The target was an HPt domain-containing protein from Cyanophyceae.

Target sequence: MSSNIPINLEYLNQISDGDEEFELELLNLFIEDAKQHLAVAEAAIKTQDFKTLEREAHHIKGSSGNVGAQTMQTVAYALEQQSLKQSLEEVPEKIESLKSYLQEIEVFVANR

Starting antibody Fv, with heavy (H:) and light (L:) chains each numbered sequentially: VH: QVQLQQSGTELKKPGASVKISCKATGYNLTFLAMEWIKQRPGHGLEWIGEIYANLGYSNYNENFKGKATFTANTSSNTVYMQLSSLTSEDSAVYYCARSFFPFYFDYWGQGTLVTVSA VL: DIVMTQSQKFMSTSVGDRVSVTCKASQNVFNELAWYQEKPGQSPKTLIYSATNRASGVPDRFTGSASGTDFTLTITNVQSEDLAEYFCQQYVSLPYTFGGGTKLEIK

In silico complex, binder last:
Amino acid sequence: MSSNIPINLEYLNQISDGDEEFELELLNLFIEDAKQHLAVAEAAIKTQDFKTLEREAHHIKGSSGNVGAQTMQTVAYALEQQSLKQSLEEVPEKIESLKSYLQEIEVFVANR
Amino acid sequence: QVQLQQSGTELKKPGASVKISCKATGYNLTFLAMEWIKQRPGHGLEWIGEIYANLGYSNYNENFKGKATFTANTSSNTVYMQLSSLTSEDSAVYYCARSFFPFYFDYWGQGTLVTVSA
Amino acid sequence: DIVMTQSQKFMSTSVGDRVSVTCKASQNVFNELAWYQEKPGQSPKTLIYSATNRASGVPDRFTGSASGTDFTLTITNVQSEDLAEYFCQQYVSLPYTFGGGTKLEIK
């Protein structure tokens, strides 16, 4: 069965202690932060800057976990591993996946 | 509310090992990293590493590779750190701490004192 | 590794004073810096994250600021309960690293 949204809502509710306003604030902070780090990661591809790519992937991995974005966390972990191997194999695809998931979260927040 | 409860004081001899527990309550520990920090008088705080239980993945500070090993039991919401081949340099207070956005440590355990003496 | 330096190991002040604890990073850490307070007999508590943001429940008298790689925790109207050791920490890259700490004594 495919997931309908890229957020484990039960986990997020647990972290927020049921405070829906706090949940939205946390998600908005995550969205802003992830956009910045994805932009840096994407730029790092052009220069094959694997150290920067690793750092950015690590950041997105952690922040995704903080909001219950399990799918994004898993993709960011894989991106981090590719960076450690100094390989661009599937890196552009992983970055596009992260962008796509982030957009889905933006829509979810807008509709709340 | 969120609490991190660590196991108690350990007195060990050189060459032994020790396993420190950190039980989380108030949240599910699967997606957030659990951090481990060493505090030795005169040496400040030193990051040992972290574990992501849901990924089955740990990051270690290079200085602690081979010294520290992290494990987790998600059914008891508990993480563990094992320190091997203890020396007097391992005498310290050890903290677990929850990693939160954007990777600062928002809740800390009470600390576990480990004393290594002949 | 990024070295975080707190050049003052001890500072002494009086209730009502203003004091500044400093921290310098060996390279750019952007705004990914936290300040922790460790009171005697207690575990550390987060005061500041993202260099300037107060954590929940932290009084307004604690302020974080940054200039390049120089970071400052300022405590205004110092209270007796501010007796603690203060640590900075970078979280921009692994391994995460801490400053050596600054012990604040209050007369």

All structures and binding outcomes described here came from computation, and none was measured.

The first design made one replacement, N to S at position H:28, where the asparagine had grazed target Y11 and Q14. Predicted affinity was essentially unchanged, so the starting antibody remained the incumbent. The serine formed a backbone hydrogen bond to target Y11, a gain perhaps offset by contacts lost at H:F103 and L:Y96.

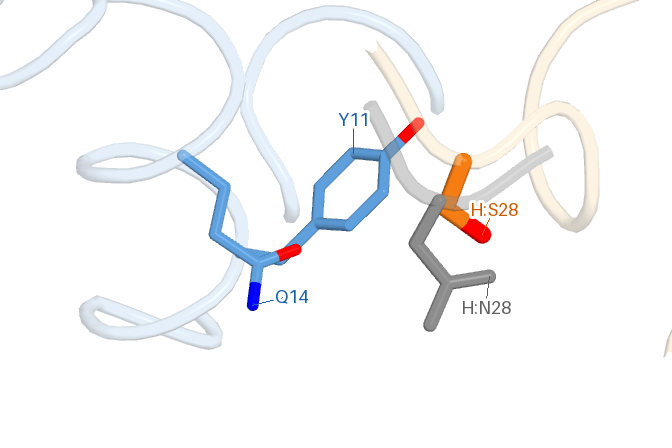
N to S at H:28, with the old side chain gray, the new one orange, and target Y11 and Q14 blue. Dashes in these pictures mark polar contacts in a single prediction; the text goes by what most predictions agree on, which may be fewer bonds.

Design 2 combined Y to I at position H:27, F to M at H:31, F to T at H:101 and S to R at L:93. On the target, H:Y27 had brushed Q14, H:F31 had met Y11, G65, Q70 and Q73, H:F101 had nestled among L29, F30, D33, S63 and N66, and L:S93 had rested against R55. The combination underperformed in silico. Isoleucine and methionine both packed against target Y11, but threonine kept only N66, and arginine sat near the like-charged R55. Lost packing and repulsion were both plausible causes.

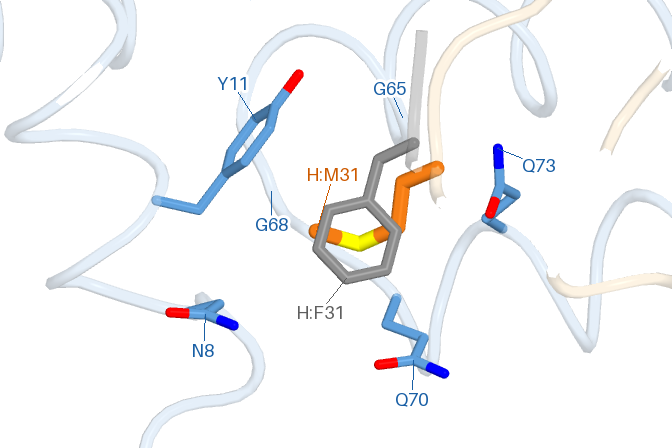
F to M at H:31, with target Y11, G68, Q70 and Q73.

Design 3 paired N to F at position H:28, beside target Y11 and Q14, with F to H at H:100, which had lain against target L26. Predicted affinity fell sharply, and no reliable bound arrangement emerged. A polar histidine may have suited the leucine poorly, though the added bulk at H:28 could also have mattered.

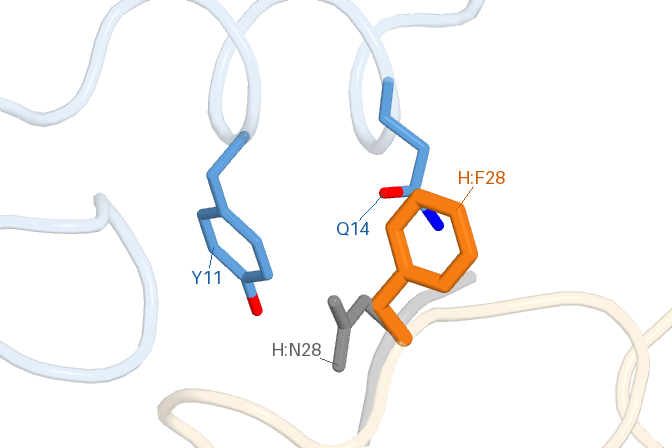
N to F at H:28, with target Y11 and Q14.

In design 4, F to D at position H:31 changed the ring lying on target Y11, G65 and Q70, while F to Y at L:30 changed one skimming target R55. This was a far poorer predicted binder, and its placement was uncertain. Burying a carboxylate where a hydrophobic ring had been was a likely cost.

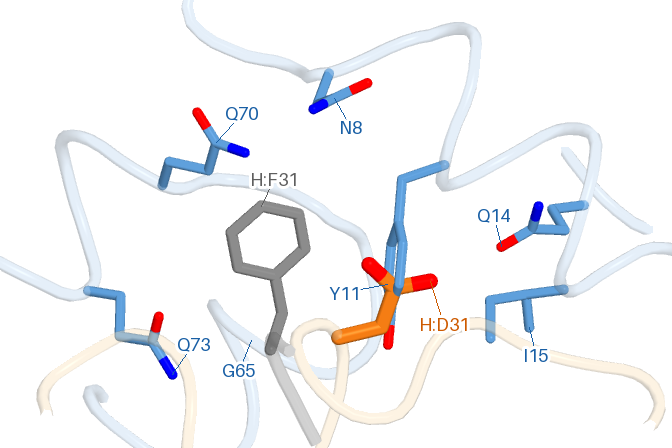
F to D at H:31, overlaid on the incumbent's pose near target Y11, G65 and Q70.

Design 5 made F to L at position H:31, on that same patch, and N to D at H:54, which had hydrogen-bonded to target Q73. The pair was predicted to impair binding severely. Without a trustworthy complex, the loss of the ring could not be weighed against the new charge.

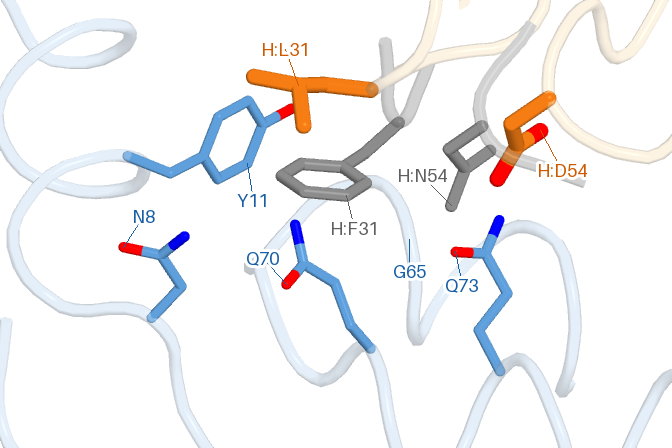
F to L at H:31 and N to D at H:54, with target Y11, Q70 and Q73.

Design 6 changed only that partner of target Q73, through N to E at position H:54. It was far inferior by the score. Glutamate found no stable partner, and H:L55 lost target K61 and Y77; new contacts elsewhere, including a salt bridge from H:E50 to K61, did not compensate. The site probably favored a short, neutral amide, which can donate a hydrogen bond as neither glutamate nor aspartate normally can.

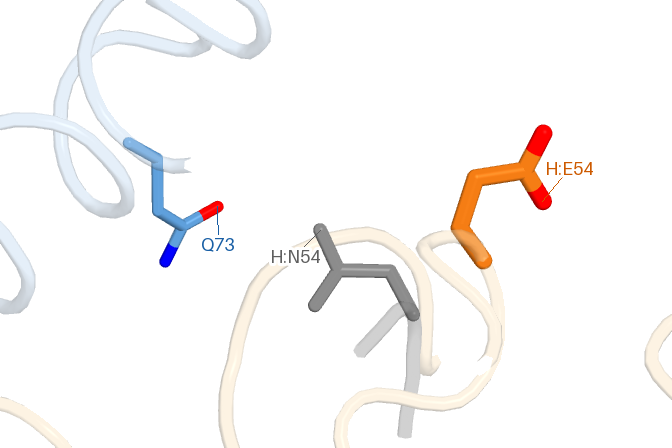
N to E at H:54, with target Q73.

Design 7 joined Y to E at position H:27, at the edge of target Q14, to F to M at H:100, the neighbor of target L26. Predicted affinity fell steeply. Glutamate only brushed target I15, while methionine left L26 and merely grazed N66. A flexible chain may have been a poor substitute for the broad ring.

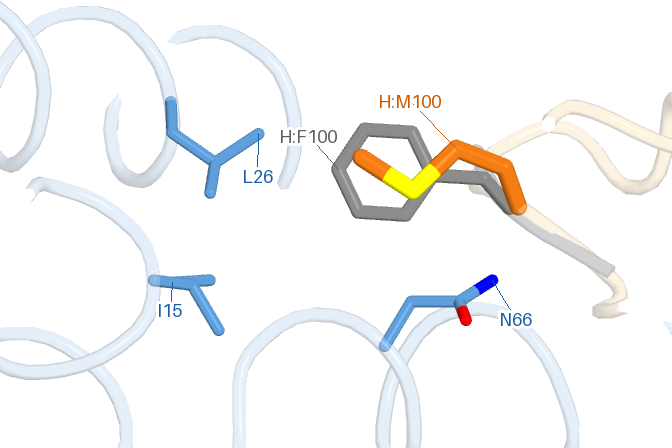
F to M at H:100, with target I15, L26 and N66.

Design 8 carried F to H at position H:103, which had packed against target H59 and G62, and E to S at L:32, which had lightly touched target H37 and H59. It underperformed badly in silico. No dependable structure was obtained, so contacts could not explain the loss.

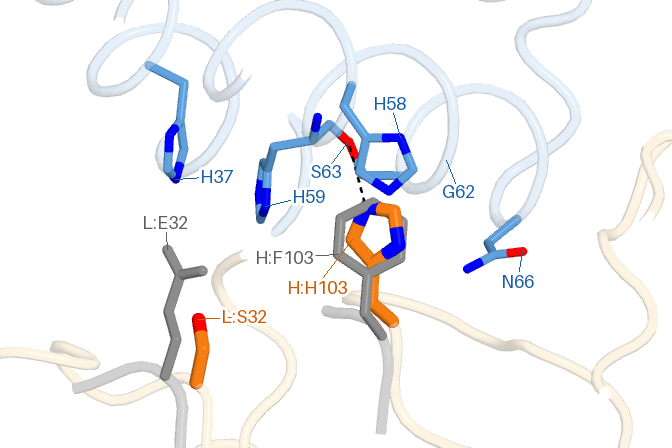
F to H at H:103 and E to S at L:32, with target H37, H59 and G62.

Design 9 made L to F at position H:32 and S to D at L:93, whose original residues had rested on target N66 and R55, respectively. Predicted affinity rose, and this became the incumbent. The phenylalanine reached target Y11 as well as N66, while the aspartate kept R55 and formed a salt bridge with K51. H:F31 and H:F101 also gained backbone hydrogen bonds to target N66. Broader packing, complementary charge or both may have helped.

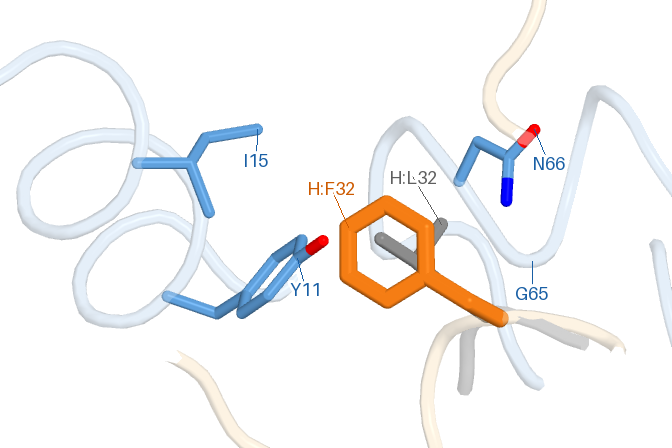
L to F at H:32, with target Y11 and N66.

Design 10 combined F to L at position H:32, where the ring had spanned target Y11 and N66, with Y to F at H:52, which had leaned on target K61. The result was a much poorer predicted binder. H:F52 kept its partner, but H:L32 lost target Y11, and both new backbone bonds to N66 disappeared. The missing tyrosine hydroxyl could have contributed too.

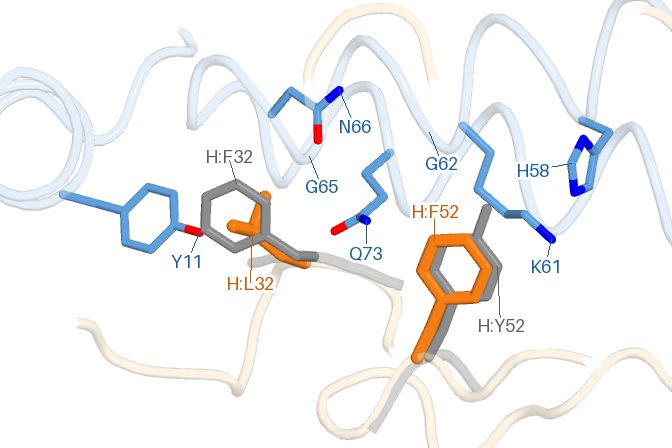
Y to F at H:52 and F to L at H:32, with target Y11, K61 and N66.

Design 11 made a single replacement, V to F at position L:92, where valine had scarcely reached target R55. It outperformed the incumbent in silico and took its place. The ring packed against that arginine, probably because it offered longer reach and a flat face suited to a guanidinium group.

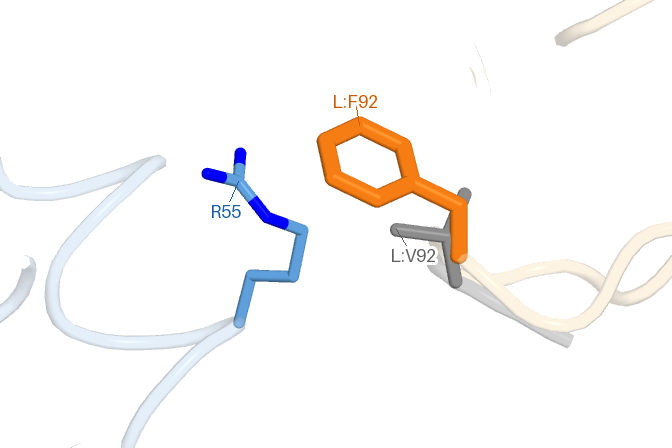
V to F at L:92, with target R55.

Design 12 brought together L to I at position H:29, Y to S at H:57, F to G at L:30 and L to F at L:33. Only H:Y57 had held a steady contact, with target Y77. The design was superior by the score, and all four replacements were carried forward. Serine still touched Y77 and the others stayed off the target, leaving the gain unexplained by contacts.

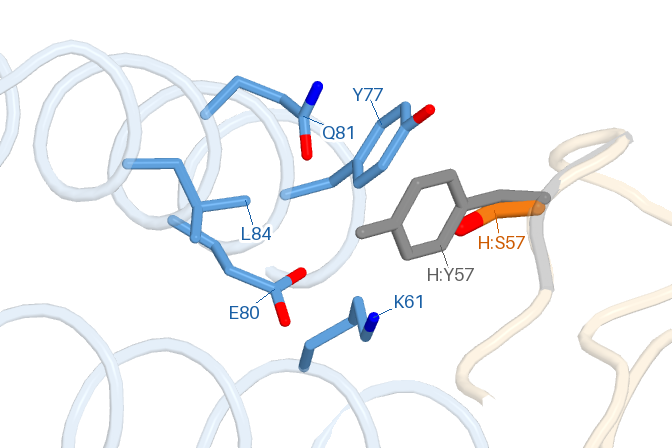
Y to S at H:57, with target K61, Y77 and E80.

Design 13 introduced A to P at position H:53, which had no lasting contact with the target. Predicted affinity hardly moved, and the incumbent stayed. Proline likewise made no contact, which may explain the tolerance. Elsewhere, H:Y52 gained a hydrogen bond to target H58 while H:S99 lost one to target N66.

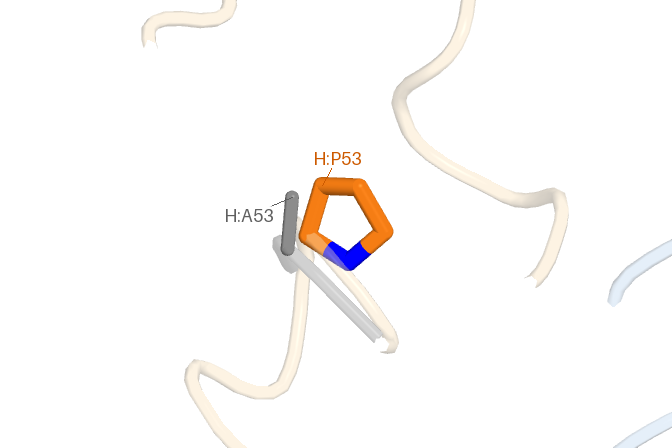
A to P at H:53, with no target residue near enough to draw.

Design 14 made L to K at position H:55, F to S at H:101, F to V at H:103 and E to N at L:32. On the target, H:L55 had covered K61, Q73 and Y77, H:F101 had filled the site around L29 and F30, H:F103 had met F22, and L:E32 had hydrogen-bonded to H37 and H59. Together the replacements were predicted to impair binding greatly, and the antibody could not be placed reliably. Removing two rings and setting a lysine near target K61 were plausible liabilities.

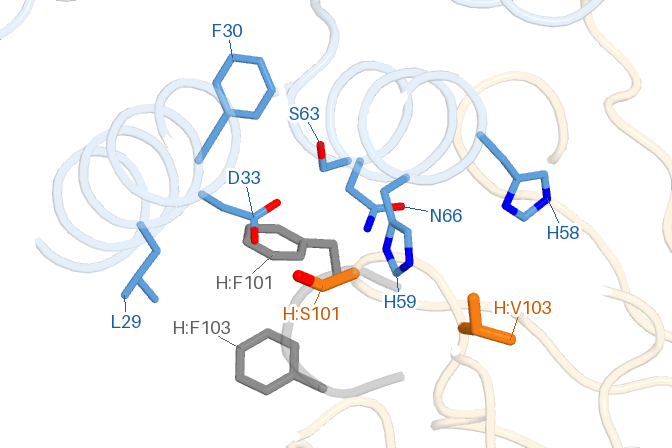
F to S at H:101 and F to V at H:103, with target L29, F30, H59 and N66.

Design 15 paired T to N at position H:30, which had lacked a steady partner, with S to Y at H:99, which had made a backbone hydrogen bond to target N66. It was about level with the incumbent by the score and was not kept. Asparagine grazed target Q70, and tyrosine retained the bond while adding G62. However, H:F100 lost target I15 and H:F101 lost L29 and F30, suggesting an even trade.

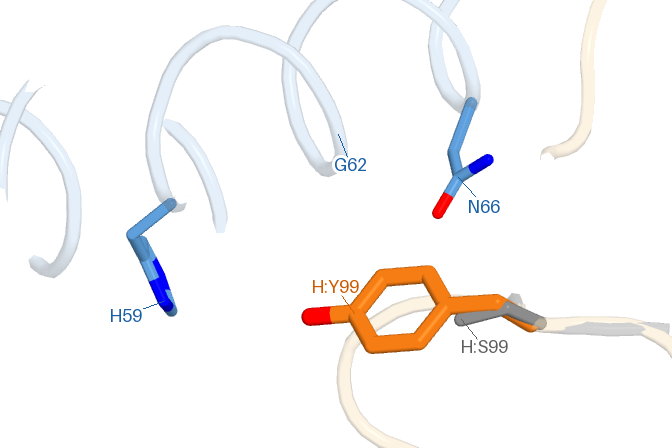
S to Y at H:99, with target H59, G62 and N66.

Design 16 isolated S to Y at position H:99, the partner of target N66. Predicted affinity again held steady, leaving the incumbent in place. Tyrosine kept the bond and gained target G62 as H:F101 lost L29 and F30, so the larger side chain apparently redistributed packing without a net benefit.

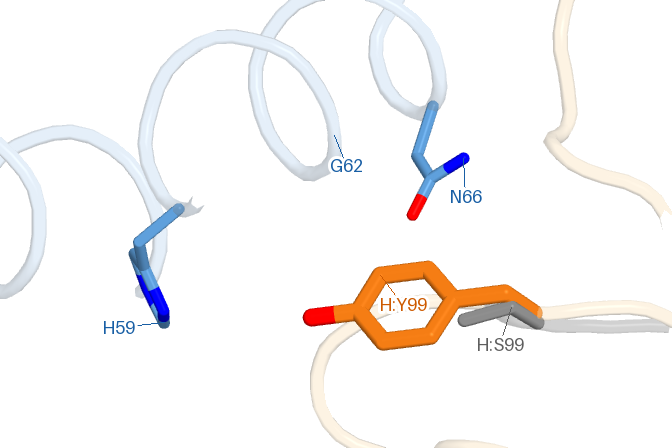
S to Y at H:99, beside target H59, G62 and N66.

Design 17 combined Y to F at position H:52, S to G at H:57, P to T at H:102 and L to V at L:94. On the target, H:Y52 had packed against K61 and G62, H:S57 against Y77 and L:L94 against H58, while H:P102 had skimmed L26 and L29. This design was far inferior by the score. Phenylalanine kept both partners and threonine reached target H58 and G62, but glycine and valine made only glancing contacts, and H:F100 lost I15 and N66. Shorter side chains or a loop loosened by losing proline might have been responsible.

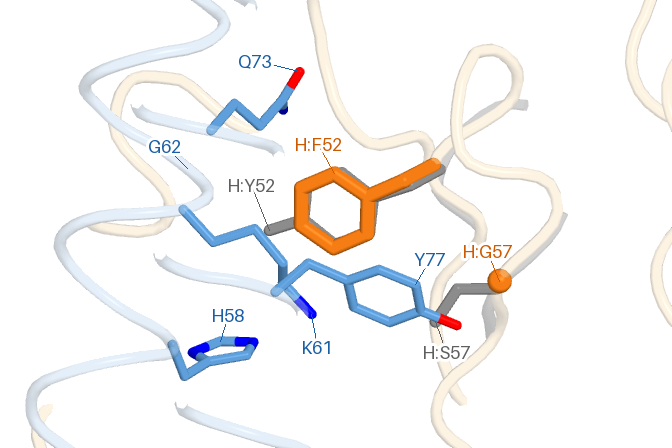
Y to F at H:52 and S to G at H:57, with target K61, G62 and Y77.

The overall best was design 12, a far better predicted binder than the start, with a confidently modelled interface. It had acquired H:I29, H:F32, H:S57, L:G30, L:F33, L:F92 and L:D93.

Final sequence: VH: QVQLQQSGTELKKPGASVKISCKATGYNITFFAMEWIKQRPGHGLEWIGEIYANLGSSNYNENFKGKATFTANTSSNTVYMQLSSLTSEDSAVYYCARSFFPFYFDYWGQGTLVTVSA VL: DIVMTQSQKFMSTSVGDRVSVTCKASQNVGNEFAWYQEKPGQSPKTLIYSATNRASGVPDRFTGSASGTDFTLTITNVQSEDLAEYFCQQYFDLPYTFGGGTKLEIK

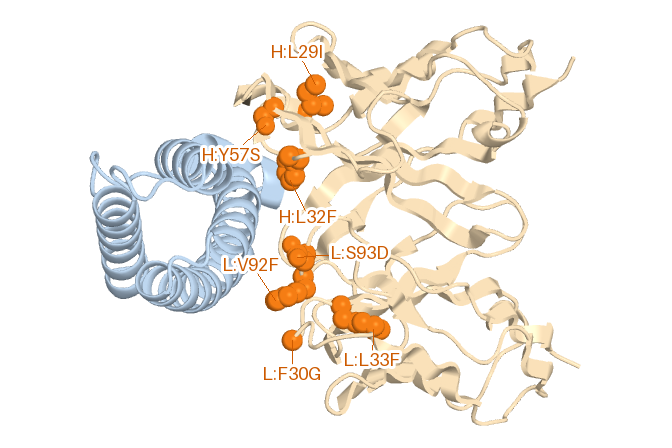
The final complex, with the target pale blue, the binder pale orange and the side chains that differ from the start as orange spheres.

The predictions favored aromatic side chains laid against the target's helices: H:F31 and H:F32 on Y11, H:F100 on I15 and L26, H:F101 on L29 and F30, and H:F103 on F22. Backbone hydrogen bonds from H:F31, H:S99 and H:F101 converged on target N66. Around target K61, Q73 and Y77, the preferred set was tyrosine at H:52, a neutral amide at H:54 and leucine at H:55, with a small serine sufficient at H:57. In the light chain, L:E32 and L:L94 engaged the target's histidines, and target R55 was best met by a ring at L:92, the only gain traced to a single replacement, and possibly an acid at L:93.

The predictions argued most directly against glutamate at H:54. With less certainty, because those replacements came in groups, they also disfavored smaller or more polar substitutes for the heavy chain's interface phenylalanines, loss of the H:52 hydroxyl, and positive charge beside target R55 or K61.